# Editing a minibinder against an ABM domain-containing protein

The target is an ABM domain-containing protein, and the sequence used here may be one domain of it: MISIVTKWWHVEGRRDEAVAALKDLVEQVKKGEPDTYMYCLHTAVVDGSLPPPTRNEVIFVGAWKDRKAFDDHRDGKLFQDWLAQHLHLFVQNGGKLYVSAEFADRFTGFVRGEAIGTV

The starting design is a 65-residue minibinder: SLPARLRVWAEQAVRDFLAERGERLVSAELILEPKEASIVIKVASGTYYEITARDTVIAWRLVNR

Co-folded model of the target and the binder:
């Protein structure tokens, strides 16, 4: 199982549209990708974060069955169609989505589904 | 061709990355694959980064050396 942390930057002044588009993505992935185990998006907490985040950061924390499941998500029609529709809401480099990405192999830990008031 | 374009995109992304951060390049290594070009760079501070270009995404990360 791999975990991935990525940072995205939405276009300044388009936060509400970016958040709405990302909520739609999360719902599509939840419905369509059973090998995507965790797909959580966050805005940055400014107080206490080091280095200080920018206001336009979106922090993605995801987990997949394996690297192939992540590659299938990234390269798949669901995500690529969503990206093509919404790319204009995010910071780009050379017409491409611009992110930082860290891949992590879980060596220990737990997730408490019941304790986290999920809907 | 896609591999040639991937290399061009990765090289430009490295230049943009260095300029944005005010970093000076010390070394670079290109790793070219069918759908992905990666450039591992060392900057003057001693830090290593990997910049990766794919068809729709530019990604970067800190790497350990």
């Amino acid at each position: 199982m791999i975990s991935i942390v990525t940072k995205w930057w939405h276009v300044e002044g388009r936060r509400d549209e970016a958040v709405a588009a990302l909520k739609d993505l999360v719902e599509q992935v939840k419905k369509g990708e059973p090998d995507t185990y965790m797909y959580c998006l966050h805005t940055a907490v400014v107080d206490g974060s080091l280095p200080p985040p920018t206001r336009n950061e979106v922090i993605f924390v995801g987990a997949w069955k394996d690297r192939k499941a992540f590659d299938d998500h990234r390269d798949g029609k669901l995500f690529q169609d969503w990206l093509a529709q919404h790319l204009h809401l995010f910071v780009q480099n050379g017409g491409k989505l611009y992110v930082s990405a860290e891949f992590a192999d879980r060596f220990t830990g737990f997730v408490r589904g019941e304790a986290i008031g999920t809907v | 061709s896609l591999p040639a374009r991937l290399r061009v995109w990765a090289e430009q992304a490295v230049r943009d990355f260095l300029a944005e951060r005010g970093e000076r390049l010390v070394s670079a290594e290109l790793i070219l694959e069918p759908k992905e070009a990666s450039i591992v760079i060392k900057v003057a501070s001693g830090t290593y980064y990997e910049i990766t270009a794919r068809d729709t995404v530019i990604a970067w990360r800190l790497v350990n050396r």

The site centres on a target strand, Leu97 to Glu102, with Asn93 and Lys96 in the preceding loop and the helical residues Arg74, Asp75 and Gln80 nearby. The binder pairs its fourth strand with that strand and rests its first helix against the loop. All structures and outcomes here are computed predictions, not laboratory measurements.

Each round edits the binder and is compared with the baseline, the best design so far.

## 1. What does Trp9Val + Ile58Trp do?

It gives a far poorer predicted binder, with no reliable placement on the target. In the baseline, binder Trp9 in the first helix lies against target Lys96, while Ile58 in the fourth strand nestles among target Asn93, Lys96 and Tyr98. Tryptophan may be too bulky there, but the two edits cannot be separated.

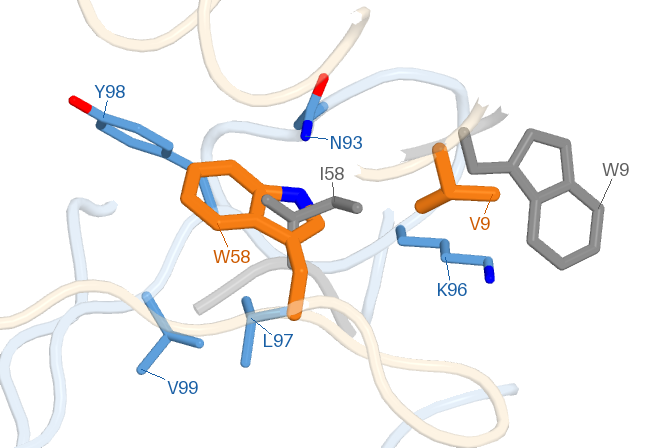
Trp9Val + Ile58Trp, with old side chains in gray, new ones in orange, and target residues including Asn93, Lys96 and Tyr98 in blue. Each close-up shows one of several predicted models, with close polar atoms joined by dashes; a bond that most other predictions lack is treated as absent in the text.

## 2. How does Arg61Ala fare?

This variant is a much poorer predicted binder. Binder Arg61, in the fourth strand, only grazes target Ala101 and Glu102, yet with alanine the complex becomes uncertain. Such light contacts do not explain so large a loss.

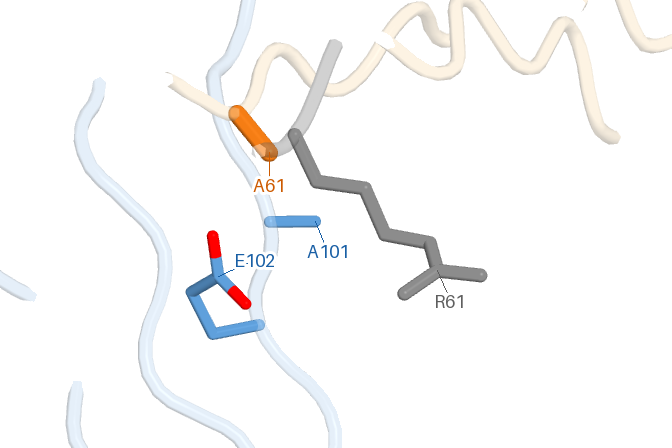
Arg61Ala overlaid on the baseline's pose, beside target Ala101 and Glu102.

## 3. What comes of Ile58Met + Ala59Met?

The result is a far poorer predicted binder that finds no dependable pose. Binder Ile58 makes backbone hydrogen bonds with target Leu97 and Val99, and Ala59 brushes target Val99 and Ala101. Two long, flexible side chains may disturb this strand pairing, though either could be responsible.

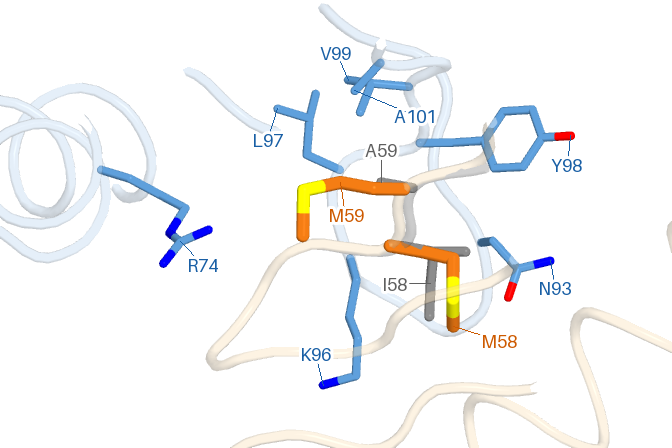
Ile58Met + Ala59Met overlaid on the baseline's pose, with target residues including Leu97, Tyr98 and Val99.

## 4. What happens with Trp9Asp?

The design becomes a better predicted binder, and the edit joins the baseline. Binder Asp9 keeps tryptophan's contact with target Lys96 and adds a salt bridge, which probably explains the gain: a carboxylate complements the lysine's positive charge. Binder Arg54 also gains a backbone hydrogen bond to that lysine.

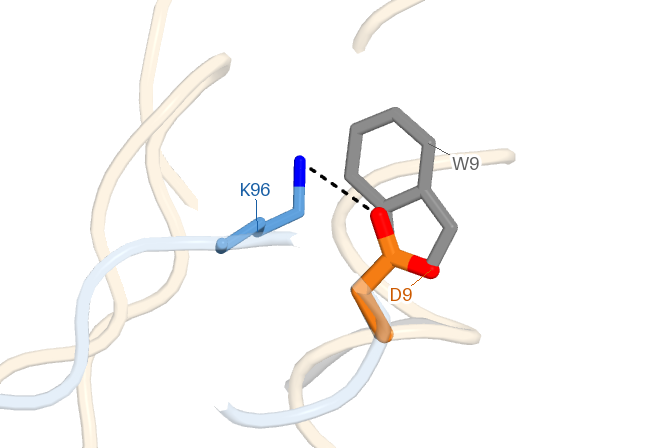
Trp9Asp beside target Lys96.

## 5. Where does Ala59Ser lead?

It leads to a poorer predicted binder. Binder Ala59 lightly touches target Val99, and serine adds only a faint contact with Ala101. Its hydroxyl may lack a partner, but the contacts offer no clear cause.

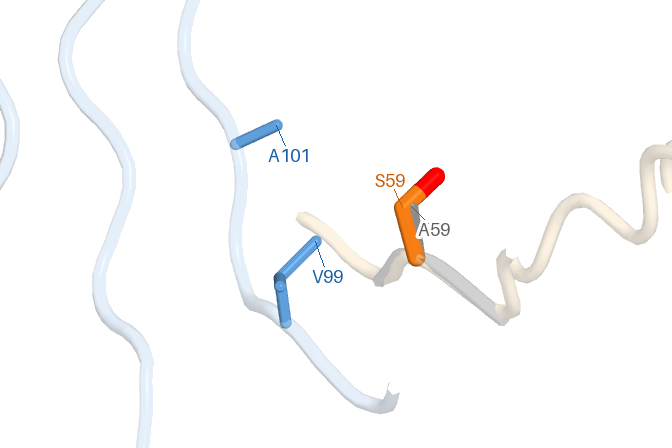
Ala59Ser with target Val99 and Ala101.

## 6. How does Arg61Tyr compare?

It is a poorer predicted binder than the baseline. Tyrosine keeps arginine's glancing contact with target Ala101 but loses the one with Glu102. A positive charge near that glutamate may help, although no salt bridge is modelled.

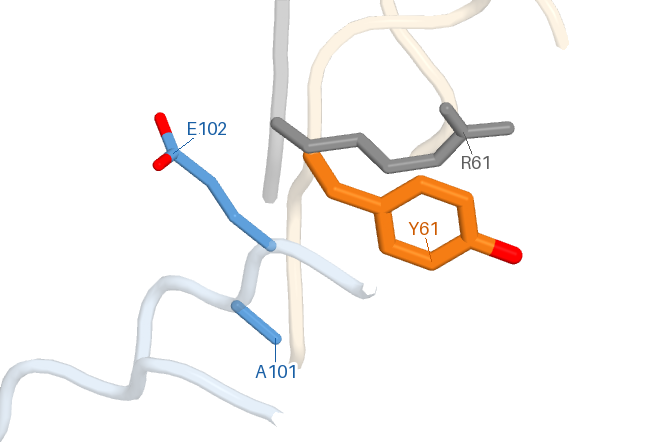
Arg61Tyr with target Ala101 and Glu102.

## 7. What follows from Val57Asp + Ile58His?

A far poorer predicted binder results. Binder Val57 lay against target Leu97, and Ile58 paired with the target strand. Now the binder sits differently, and neither position holds a lasting contact. Polar replacements probably suit this hydrophobic stretch badly, though neither is tested alone.

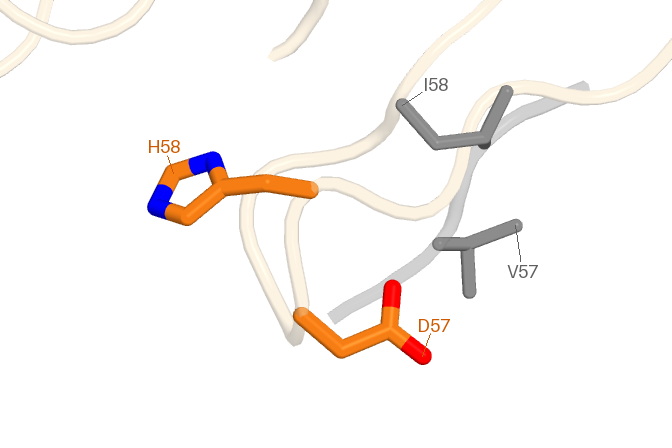
Val57Asp + Ile58His with the old binder overlaid on the new pose, and no target residue near enough to draw.

## 8. What is the effect of Val57Ile + Trp60Leu?

The pair makes a poorer predicted binder. In the fourth strand, binder residue 57 shifts its contact from target Leu97 to Arg74. Leu60 keeps the backbone bonds to target Val99 and Ala101, but loses tryptophan's hydrogen bond to Tyr98 and its packing against Tyr98 and Ser100. That loss is a plausible but unproven cause.

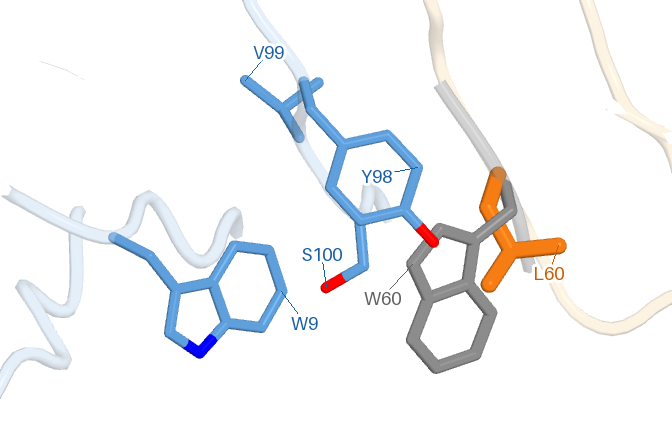
Trp60Leu with target Trp9, Tyr98, Val99 and Ser100.

## 9. What does Leu62Lys do?

It yields a better predicted binder and is carried forward. At this fourth-strand position, leucine and lysine both just skim target Glu102. Longer-range attraction to the glutamate may contribute, but no new bond accounts for the gain.

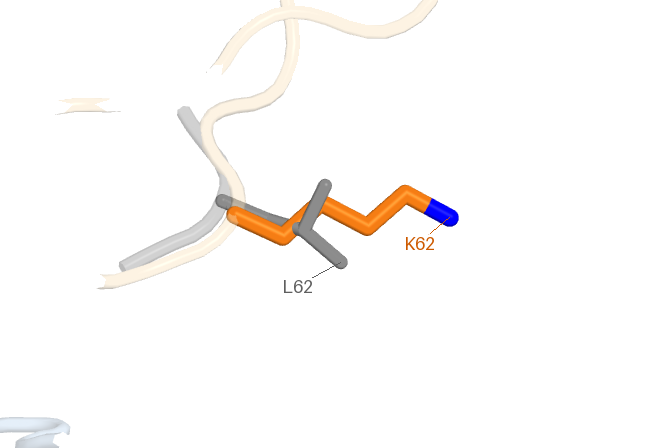
Leu62Lys, with no target residue near enough to draw.

## 10. How does Phe17Tyr fare?

The variant is a far poorer predicted binder, and its placement is uncertain. Binder Phe17, in the first helix, hardly meets target Tyr98, so the interface explains little. The added hydroxyl may upset the binder's own packing.

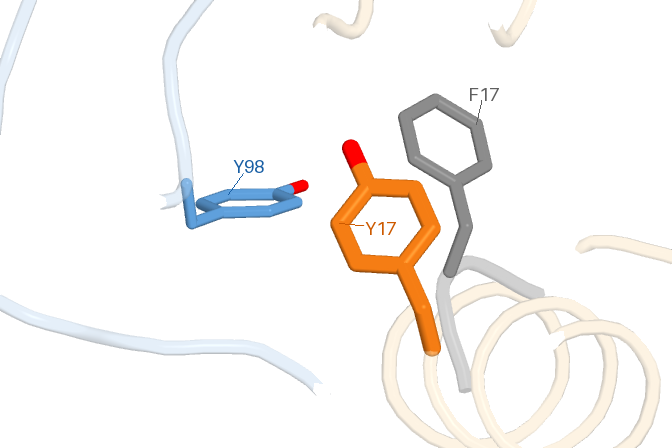
Phe17Tyr overlaid on the baseline's pose, near target Tyr98.

## 11. What happens with Ala13Trp?

The design turns into a much poorer predicted binder. Binder Ala13, in the first helix, only brushes target Asn93. Tryptophan presses against Asn93 and Tyr98, but binder Asp16 loses its hydrogen bond to Asn93. The large ring probably crowds the helix against the target, so added contact need not help.

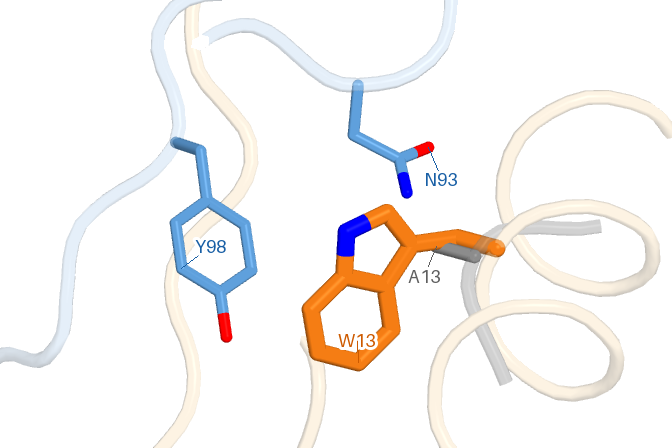
Ala13Trp with target Asn93 and Tyr98.

## 12. What comes of Thr56Asn + Trp60His?

Together they give a far poorer predicted binder. In the binder's loop, Asn56 keeps the backbone bond to target Leu97 but loses threonine's hydrogen bond and packing with Gln80. His60 retains tryptophan's kinds of contact. Binder Asp55 now lies near the like-charged target Asp75, and binder Arg54 loses its backbone bond to target Lys96. This suggests a disturbed loop, without isolating either edit.

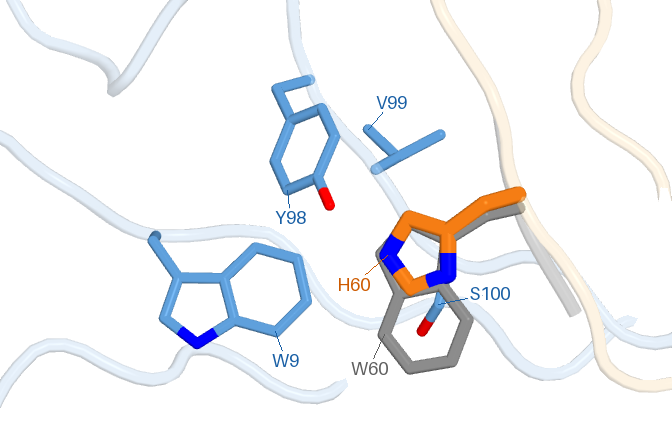
Trp60His with target Trp9, Tyr98, Val99 and Ser100.

## 13. How does Phe17Val compare?

It is a far poorer predicted binder, with no trustworthy pose. Losing a marginal contact with target Tyr98 hardly explains that. Since tyrosine also fares badly, phenylalanine's size and nonpolar ring may both matter to the binder's fold.

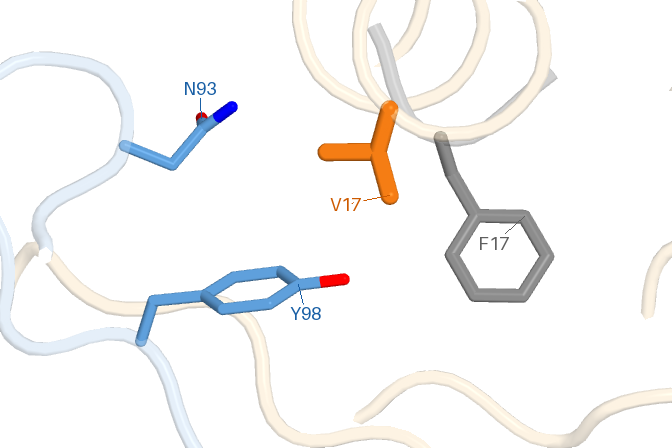
Phe17Val overlaid on the baseline's pose, near target Asn93 and Tyr98.

## 14. Where does Ile31Arg + Val57Ile lead?

It leads to a better predicted binder, and both edits enter the baseline. Binder residue 31, in the first strand, has no consistent target contact before or after. Ile57, one carbon larger than valine, rests against target Arg74 instead of Leu97. That may be a snugger fit, but an indirect effect of Arg31 is also possible.

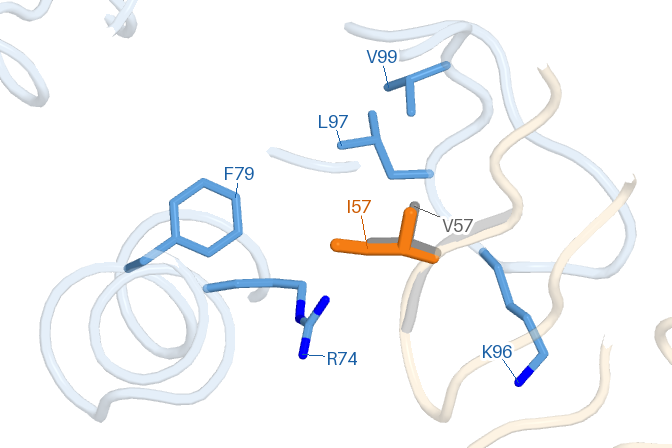
Val57Ile with target residues including Arg74, Phe79 and Leu97.

## 15. What is the effect of Leu6Gln + Ile57Val?

The outcome is a poorer predicted binder. In the first helix, binder Gln6 forms a hydrogen bond to target Lys96, which leucine only grazed, while Val57 returns from target Arg74 to Leu97. This fits a preference for isoleucine at 57, though glutamine may carry its own cost.

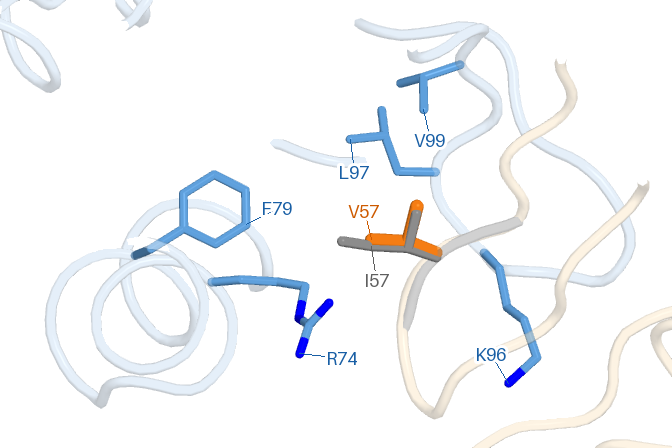
Ile57Val with target residues including Arg74, Phe79 and Leu97.

## 16. What does Arg61Pro do?

It makes a far poorer predicted binder. Arginine's faint contacts with target Ala101 and Glu102 give way to an uncertain complex. Proline lacks a backbone NH and restricts the chain, so it probably distorts the pairing strand.

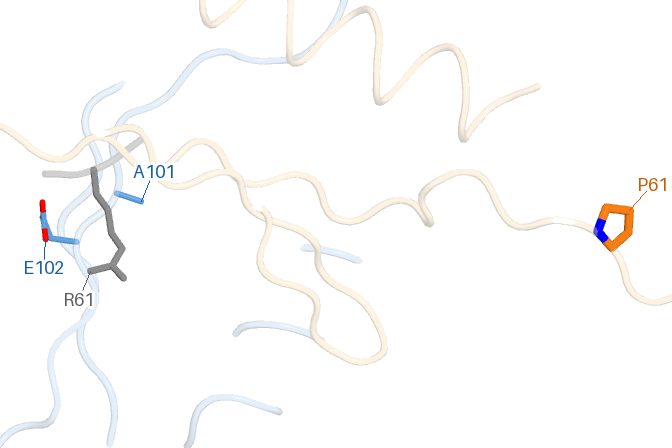
Arg61Pro overlaid on the baseline's pose, beside target Ala101 and Glu102.

## 17. How does Glu20Asp fare?

It is a comparable predicted binder, and the baseline stays. Binder Glu20, in the first helix, just reaches target Tyr98, whereas the shorter aspartate has no stable contact. That touch appears to matter little.

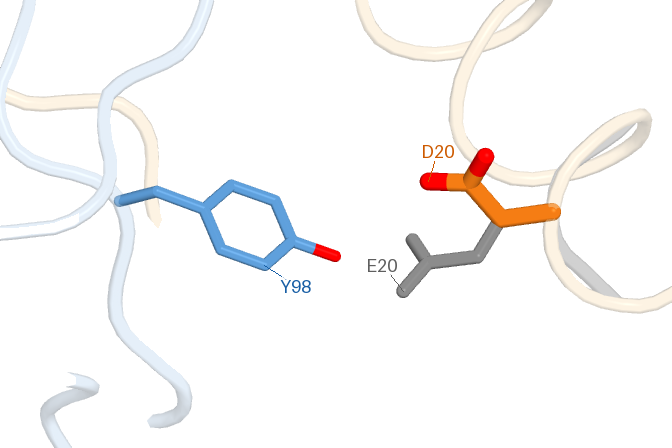
Glu20Asp near target Tyr98.

## 18. What happens with Asp9Glu?

The variant is about as good a predicted binder, so Asp9 remains. Both acids lie against target Lys96 and form the salt bridge, suggesting that charge matters more here than length.

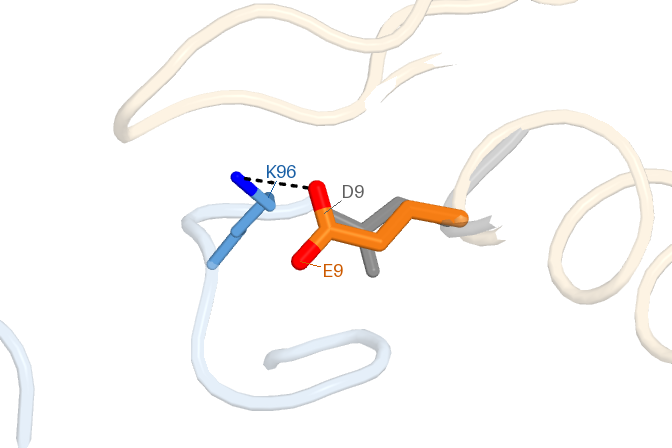
Asp9Glu beside target Lys96.

## 19. What follows from Trp60Arg?

A poorer predicted binder results. Binder Arg60 keeps the backbone pairing, the hydrogen bond to target Tyr98 and the packing with Tyr98 and Ser100, so the contacts do not explain the drop. Tryptophan's broad, rigid ring may cover this surface better.

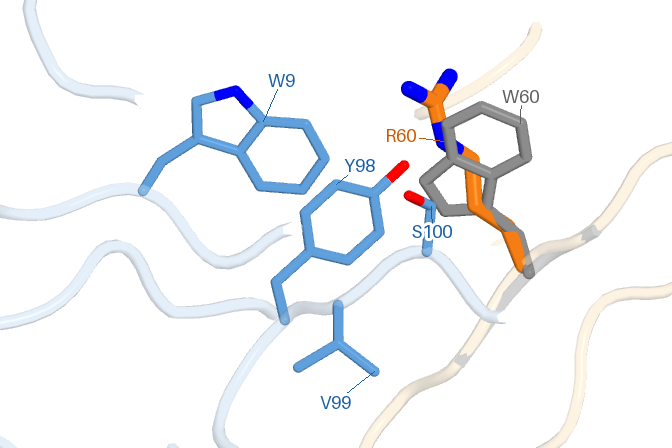
Trp60Arg with target Trp9, Tyr98, Val99 and Ser100.

## What does this target want from a binder?

The best design, a far better predicted binder than the start, carries Trp9Asp + Ile31Arg + Val57Ile + Leu62Lys: SLPARLRVDAEQAVRDFLAERGERLVSAELRLEPKEASIVIKVASGTYYEITARDTIIAWRKVNR

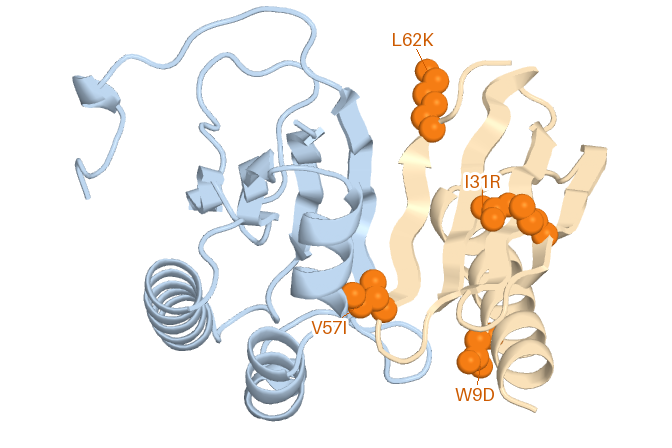
The final complex, with the target in pale blue, the binder in pale orange and side chains that differ from the start as orange spheres.

The predictions favor backbone pairing of binder residues 56, 58 and 60 with target Leu97, Val99 and Ala101. Along that stretch they prefer tryptophan at 60 against target Tyr98 and Ser100. On the evidence of paired edits only, they also favor threonine at 56 for target Gln80, and isoleucines at 57 and 58.

Around the strand, they favor an acid at binder position 9 facing target Lys96, alanine at 13 and 59, phenylalanine at 17, and positive side chains at 61 and 62 near target Glu102. The best design also keeps binder Asp16 bonded to target Asn93 and binder Arg54 salt-bridged to target Asp75.

The predictions argue against bulk at binder position 13, proline in the pairing strand and polar replacements at 57 and 58 together. They also warn against treating lightly contacting residues, such as binder Phe17 and Arg61, as free to change.